Engineer: What surface of the target does the binder cover?

Analyst: The target is a bacterial growth inhibitor, and the patch spans several strands, nearby loops and a little helix, mixing leucines with basic and small polar side chains. All structures and outcomes here are computed rather than measured.

Engineer: The target sequence is: MMNYEFGDIVLVDFPQSGTSQRKRRPALVVLDIGDADVVLAPITTIERSGQGDCRLRDWSMSGLLKESWVRLAKIACLEKHDISRRLGRLTDYDRSMLTNLWQTLYTFSPKT

The starting binder, a nanobody, is: DVQLVESGGGLVQPGGSLRLSCAASGFTFSSYYMGWFRQAPGKEREFIGAINDDGRSTYYADSEQGRFTISRDNSKNTLYLQMNSLRPEDTAVYYCAKLDISDDQNYIYDVKIYWGQGTLVTVSS

Structure prediction before any mutation:
């Protein structure tokens, strides 16, 4: 069983919104707690400026061939066996930017 | 017809350097990603790296980081591979490749590849 870390970039068959089909694409590992599943965010070449979207400054150092955006609002929990290979890892700069965006996007308020 | 002709291969000692060239014709060279692959005896072809159409961005397989540099000269329709600190395990036939990467694809796998003829590099004492 392969374990991943936040910031790993992998190639995976990722679900497409609005269809039952999957598309092979790069994805960012968000969370791996050591079981058979992994939480991933898709990475796209389509420019995105929506809530939860982040342009990778250093995509070429992270195993990607083109300017790319991570879509943190579109995470999915997938089986590790759907990962075909590891492409690379975020730079420290991009990791910090995505960490900040995550905390903005997914903060739950405690009940009073 | 896509034509890719590699040159610059030969015998080199461990720790040495070698520069490969690939002359391209039959397509608009400046419009395509290009790549280098190699095939050691008895092994499958392995990806080394790629370079985008204008030469500003390069991508290397994890195992090749730091020793190999890909460049291109679009005015001469030529792709280059600079190899430094060569080791005996770098012995292989080296192939130039035209990469048909679709607009929505940002990774090297599952692309249509047009292969060159190959040039042999032997690293031996």

Numbering runs sequentially along each chain, not by an antibody scheme. Each step edits the reference, meaning the best design so far. What do I101L and Y109E, both in CDR3, do?

Analyst: They make a far better predicted binder, which becomes the reference. The start has no dependable placement on the target. Now L101 rests against target L65 and K66, while E109 lies against target L11 and forms a salt bridge with target R85. An acid plausibly suits that basic neighbor, but neither edit can take the credit alone.

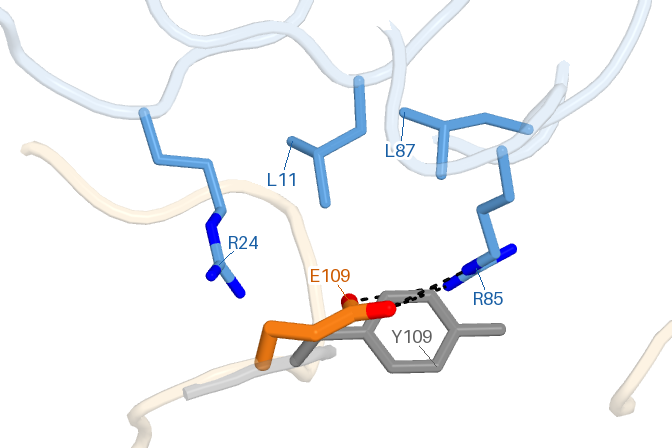
Close-up of Y109E, with the old side chain gray, the new one orange, and target L11, R24, R85 and L87 blue. Only one of the repeated predictions is pictured each time, with dashes for its possible hydrogen bonds; only those that persist from model to model count as bonds in the text.

Engineer: What about Q105R, in the same loop?

Analyst: It is predicted to bind worse. Glutamine and arginine both only graze target T45 and K66, so the contacts don't explain the drop, though a positive charge near that lysine may be unwelcome.

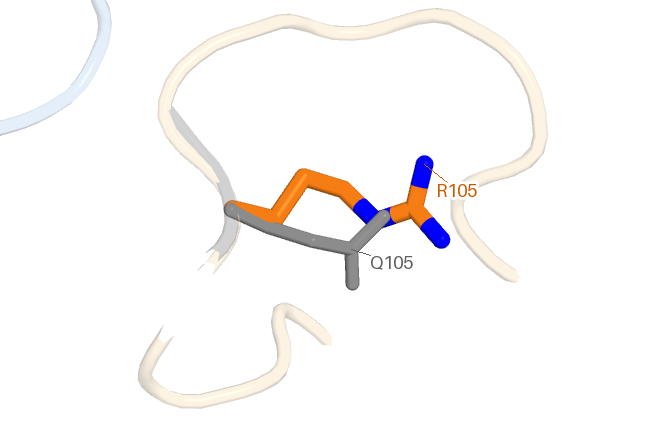
Close-up of Q105R, with no target residue near enough to draw.

Engineer: And I108T?

Analyst: That is a far poorer predicted binder. I108 in CDR3 sits against target L65, and with threonine the nanobody has no reliable pose. The smaller, more polar side chain probably covers that leucine badly.

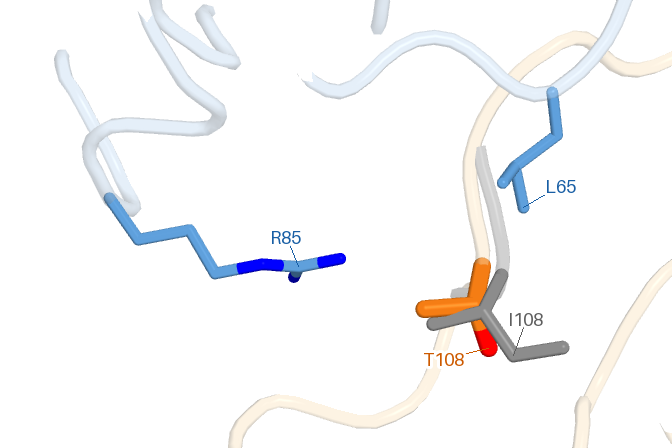
Close-up of I108T with target L65 and R85.

Engineer: How do Q105W and N106F fare together?

Analyst: The variant is predicted to bind far worse, and its placement is uncertain. In the reference, CDR3's N106 nestles against target P26, T45 and K66, hydrogen-bonds to target S68, and pairs backbone to backbone with target L65. Phenylalanine may be too bulky there and has no polar group, though the tryptophan could also contribute.

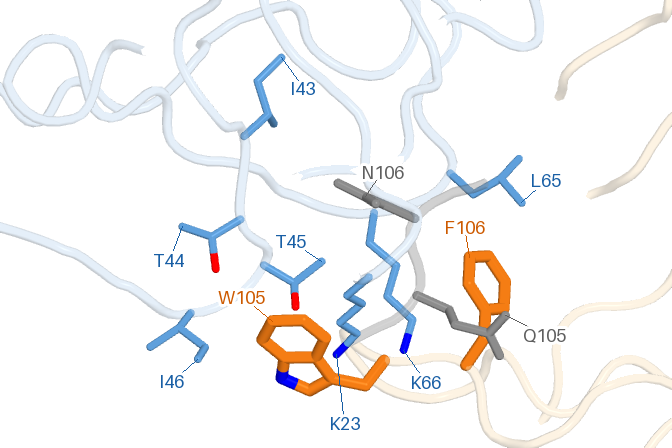
N106F and Q105W laid onto the reference's pose, near target K23, I43, T45, L65 and K66.

Engineer: What happens with S102H and N106I?

Analyst: They give a far poorer predicted binder, with no settled pose. S102 in CDR3 bonds to target K66 through its backbone, which histidine could in principle also do. That casts suspicion on the loss of N106's amide, without isolating it.

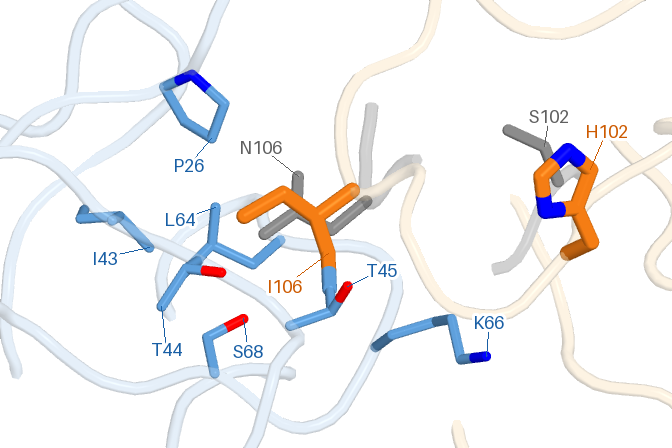
Close-up of N106I and S102H with target P26, T45, K66 and S68.

Engineer: What does Y59W do, over in CDR2?

Analyst: This design is predicted to bind better and becomes the reference. The tyrosine touches the target's own W59, S60, L64 and L65, and hydrogen-bonds to the backbone of that L65. The tryptophan instead bonds to the backbone of target S60 and L64, and lies across target S60, G63, L64 and L65. Its broader ring may fit this stretch more closely.

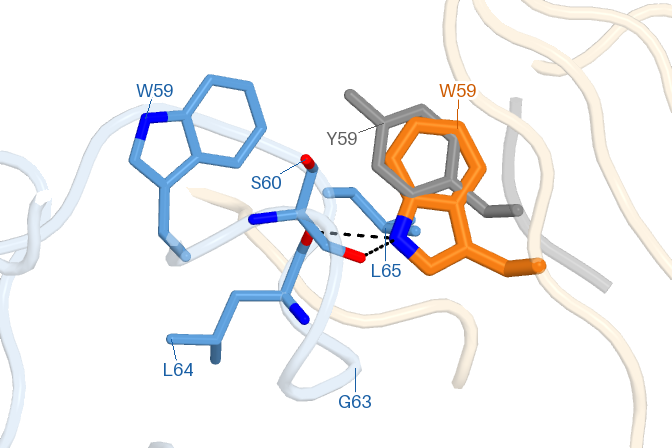
Close-up of binder Y59W with target W59, S60, G63, L64 and L65.

Engineer: And W59H with D110Q?

Analyst: The pair is predicted to bind far worse and yields no trustworthy pose. Histidine shrinks the ring at binder position 59, while glutamine removes the charge behind the salt bridge from CDR3's D110 to target R24. Either loss could be responsible.

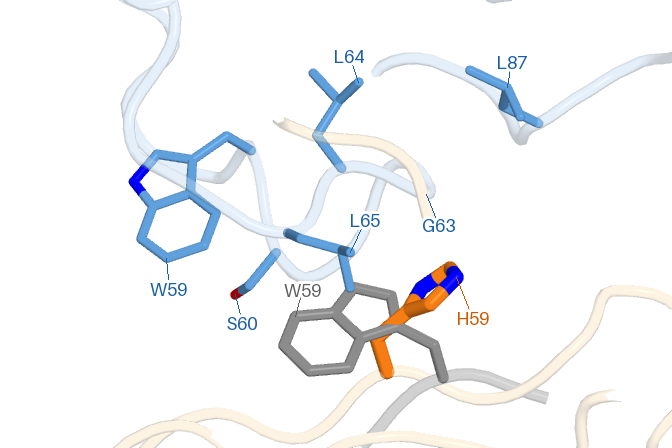
Close-up of binder W59H with target S60, G63, L64 and L65.

Engineer: What about N106V alone?

Analyst: It makes a far poorer predicted binder, one that cannot be placed with confidence. This step isolates position 106. Valine branches close to the backbone and has no amide to offer target S68, so both shape and polarity probably matter.

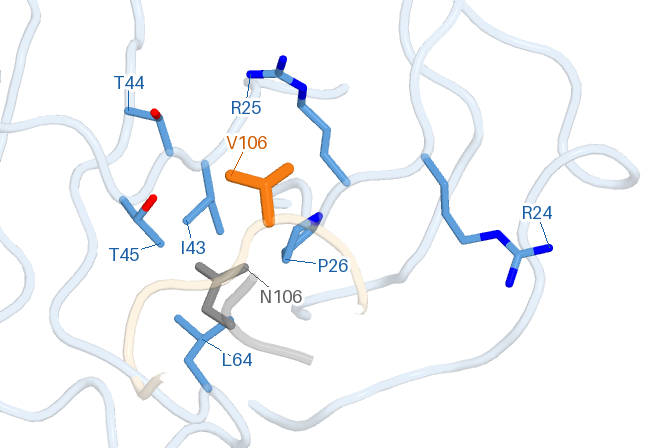
N106V laid onto the reference's pose, near target P26, I43, T45 and L64.

Engineer: How does L101S with N106L do?

Analyst: That combination is predicted to bind far worse, without a dependable pose. Serine offers little of L101's nonpolar surface to target L65 and K66. Leucine at 106 is near asparagine's size, but its side chain cannot hydrogen-bond. Both edits may hurt.

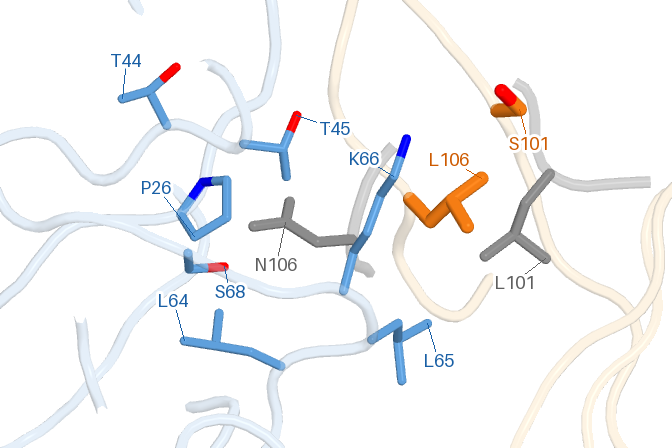
Close-up of N106L and L101S with target P26, L65, K66 and S68.

Engineer: What comes of E109D?

Analyst: A far poorer predicted binder, despite the unchanged charge. Aspartate pairs with target R24, giving up glutamate's contacts with target L11 and R85. Elsewhere, binder W59 loses its bond to the backbone of target S60, while binder D103 gains a backbone bond to target K66. Side-chain length appears to matter.

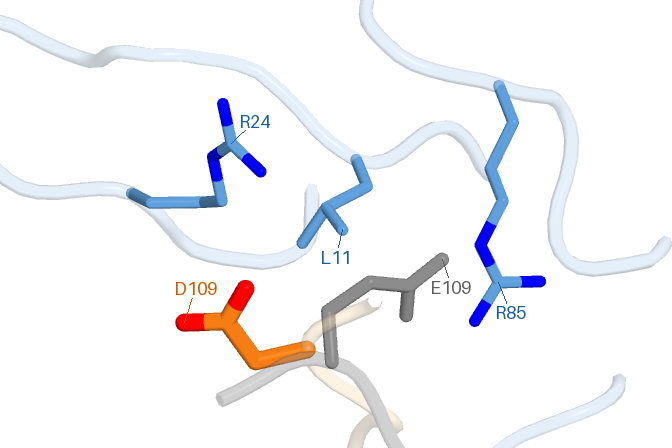
Close-up of E109D with target L11, R24 and R85.

Engineer: And E109D combined with Q105L?

Analyst: This too is predicted to bind far worse. L105 skims target T45 and K66 as glutamine does, and binder Y107 gains contact with target L87. Here D109 keeps both target L11 and the salt bridge with target R85, so the contacts don't explain the result, and a lost bridge cannot be the general explanation for aspartate.

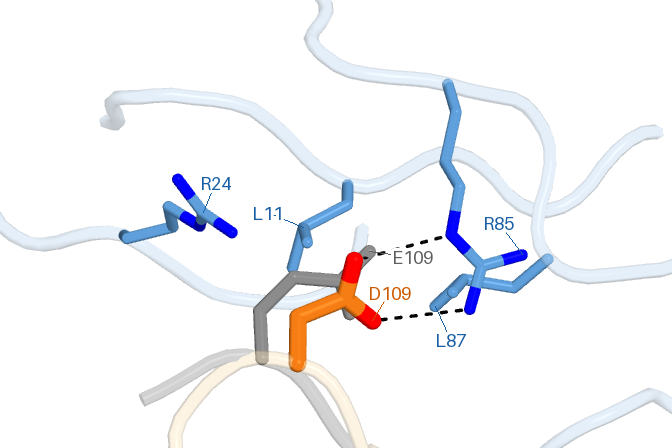
Close-up of E109D with target L11, R24, R85 and L87.

Engineer: What about S57D in CDR2 with S102P in CDR3?

Analyst: The result is a better predicted binder, and both edits enter the reference. S57 hardly reaches target S60, whereas D57 rests against it and hydrogen-bonds to it. P102 keeps the backbone bond to target K66 and may stiffen the loop. Binder Y33 now touches that lysine, and the backbones of binder D103 and D104 bond to target K66 and T45 respectively, although D104 loses its salt bridge with target K23. Either edit could be behind the gain.

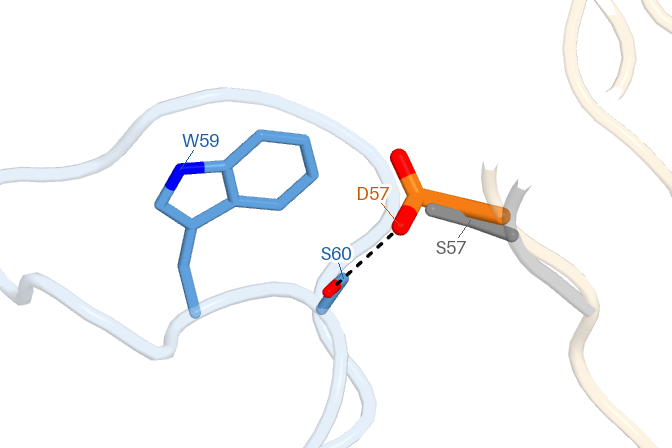
Close-up of S57D with target W59 and S60.

Engineer: How about D57R and D110P?

Analyst: With those, the nanobody is predicted to bind far worse. R57 still bonds to target S60 and leans on target W59, but P110 has no lasting contact to replace the salt bridge with target R24. Binder Y33 and L101 also lose contacts around target L65. Gains elsewhere, including a bridge from binder D62 to target R86, apparently don't compensate.

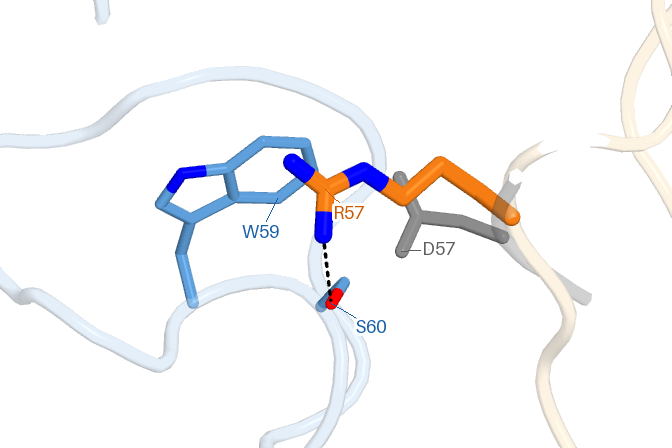
Close-up of D57R with target W59 and S60.

Engineer: What do N106D and Y107L do?

Analyst: They produce a far poorer predicted binder with no clear placement. Y107 in CDR3 lies against target L11, R24 and P26 and hydrogen-bonds to that arginine's backbone. Leucine lacks its ring and hydroxyl, while aspartate puts a charge into N106's snug site. Either could unsettle the loop.

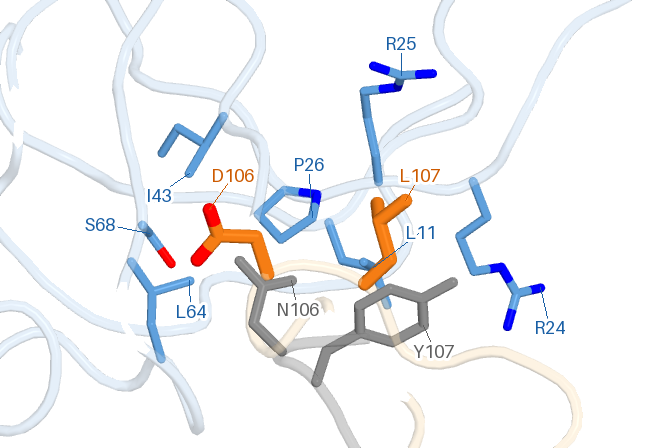
N106D and Y107L laid onto the reference's pose, near target L11, R24, P26 and S68.

Engineer: And W59Y with P102G?

Analyst: That design is predicted to bind far worse. Y59 touches target G63 and L65 but lacks tryptophan's bonds to the backbone of target S60 and L64. G102 keeps its backbone bond to target K66, yet may loosen the loop. Binder D57 and D104 lose their hydrogen bonds to target S60 and T45 respectively, although salt bridges form with target K23 and R86.

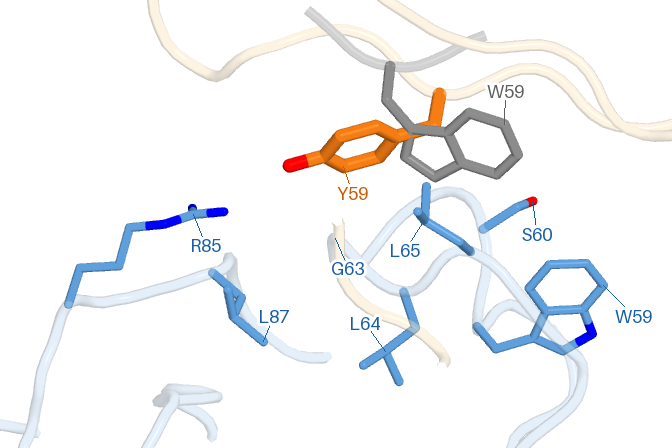
Close-up of binder W59Y with target S60, G63, L64 and L65.

Engineer: What is the effect of D104E and Y107E?

Analyst: The variant is a far poorer predicted binder, and its pose is unresolved. D104 holds target T45 through its backbone, which glutamate could preserve. The likelier cost is replacing Y107's ring with a charge beside the target's nonpolar L11 and P26.

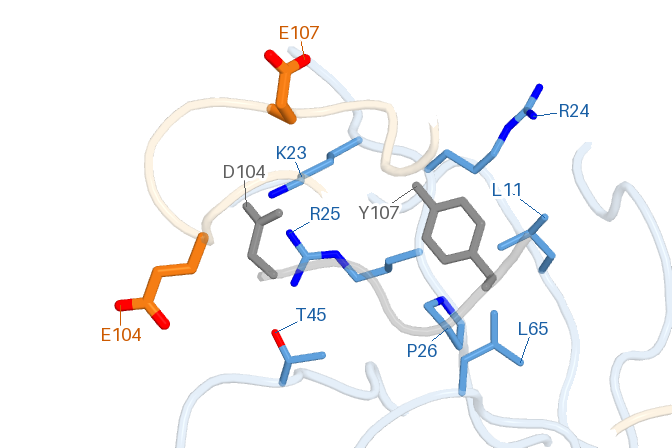
Y107E and D104E laid onto the reference's pose, near target L11, R24, P26 and T45.

Engineer: And D104E with W59M?

Analyst: It is predicted to bind about as well, so the reference stays. E104 keeps the backbone bond to target T45. M59 touches target W59, S60 and L65 without tryptophan's hydrogen bonds. Binder D57 shifts from target S60 to target W59, binder Y33 stops resting on target L65, and binder D62 gains target R86 and L87. Tryptophan's bonds therefore seem replaceable, at least in this pairing.

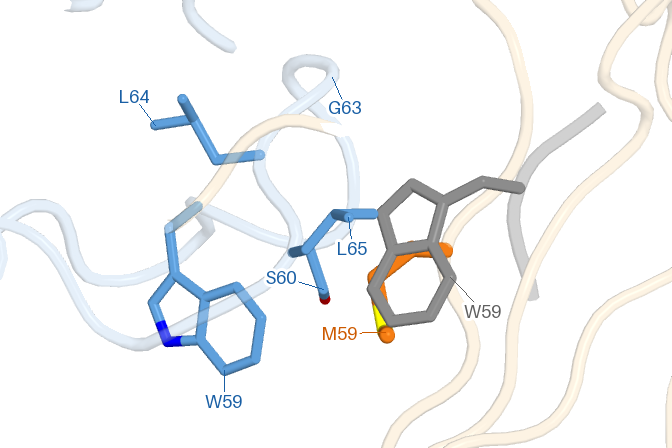
Close-up of binder W59M with target W59, S60, G63, L64 and L65.

Engineer: How do D103Y and Q105F fare?

Analyst: Together they are predicted to bind far worse, leaving no reliable pose. D103 meets target K66 through its backbone, and Q105 only brushes target T45 and K66, so the contacts explain little. The added rings might crowd or reshape CDR3.

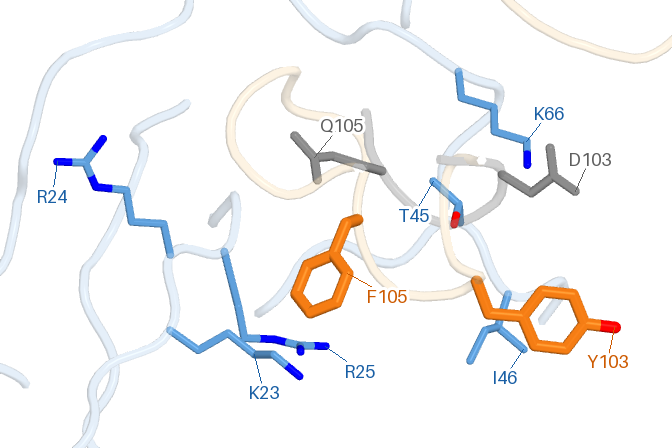
Close-up of Q105F and D103Y with target K23, R24, T45 and K66.

Engineer: What about N106I with E109D?

Analyst: That is a far poorer predicted binder, with no convincing placement. It removes the amide near target S68 and shortens the acid facing target R85, in keeping with the losses from single edits at both positions.

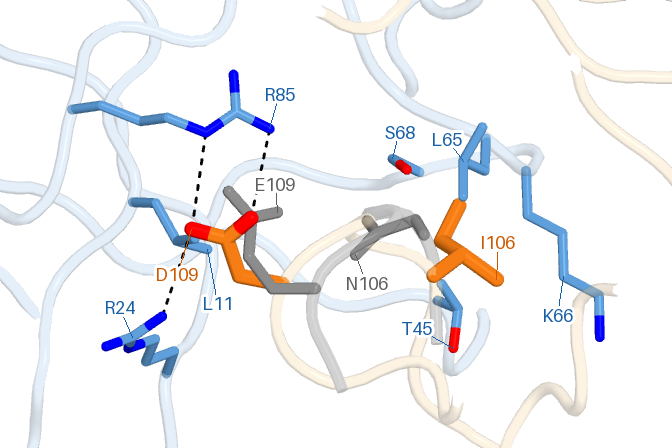
Close-up of N106I and E109D with target L11, T45, S68 and R85.

Engineer: Which design ranks highest overall?

Analyst: The reference carrying S57D, Y59W, I101L, S102P and Y109E. It is a far better predicted binder than the start, with a confidently modelled interface.

Its sequence is: DVQLVESGGGLVQPGGSLRLSCAASGFTFSSYYMGWFRQAPGKEREFIGAINDDGRDTWYADSEQGRFTISRDNSKNTLYLQMNSLRPEDTAVYYCAKLDLPDDQNYIEDVKIYWGQGTLVTVSS

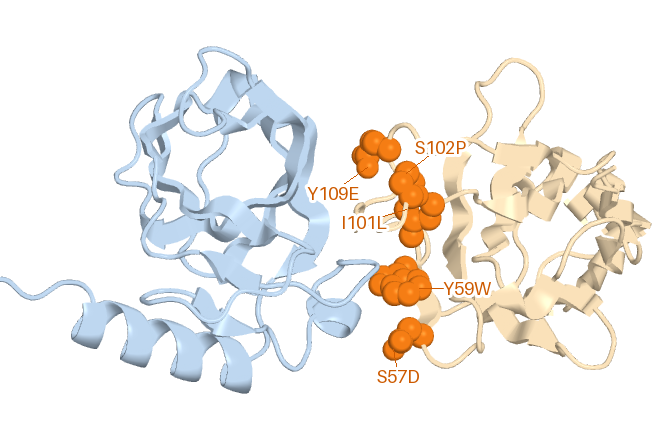
The whole complex, with the target pale blue, the binder pale orange and side chains that differ from the start as orange spheres.

Engineer: So what does this target want from a binder?

Analyst: The predictions favor an interface carried mostly by CDR3. They favor asparagine at binder 106, bonding to target S68, and tyrosine at 107 against target L11, R24 and P26. Nonpolar L101 and I108 cover target L65, helped by Y33 from CDR1. Acids face the arginines, with binder E109 at target R85 and binder D110 at target R24. Binder positions 102 to 104 bond through their backbones, perhaps steadied by proline at 102.

In CDR2, they favor tryptophan over tyrosine at 59, with methionine a possible alternative, and the best design has aspartate at 57 beside target S60.

They disfavor threonine at binder 108, the shorter acid at 109 and arginine at 105. Every variant replacing N106 is predicted to bind far worse. So are those replacing L101, Y107 or D110, or putting aromatic rings at 103 or 105, although that evidence comes only from paired edits.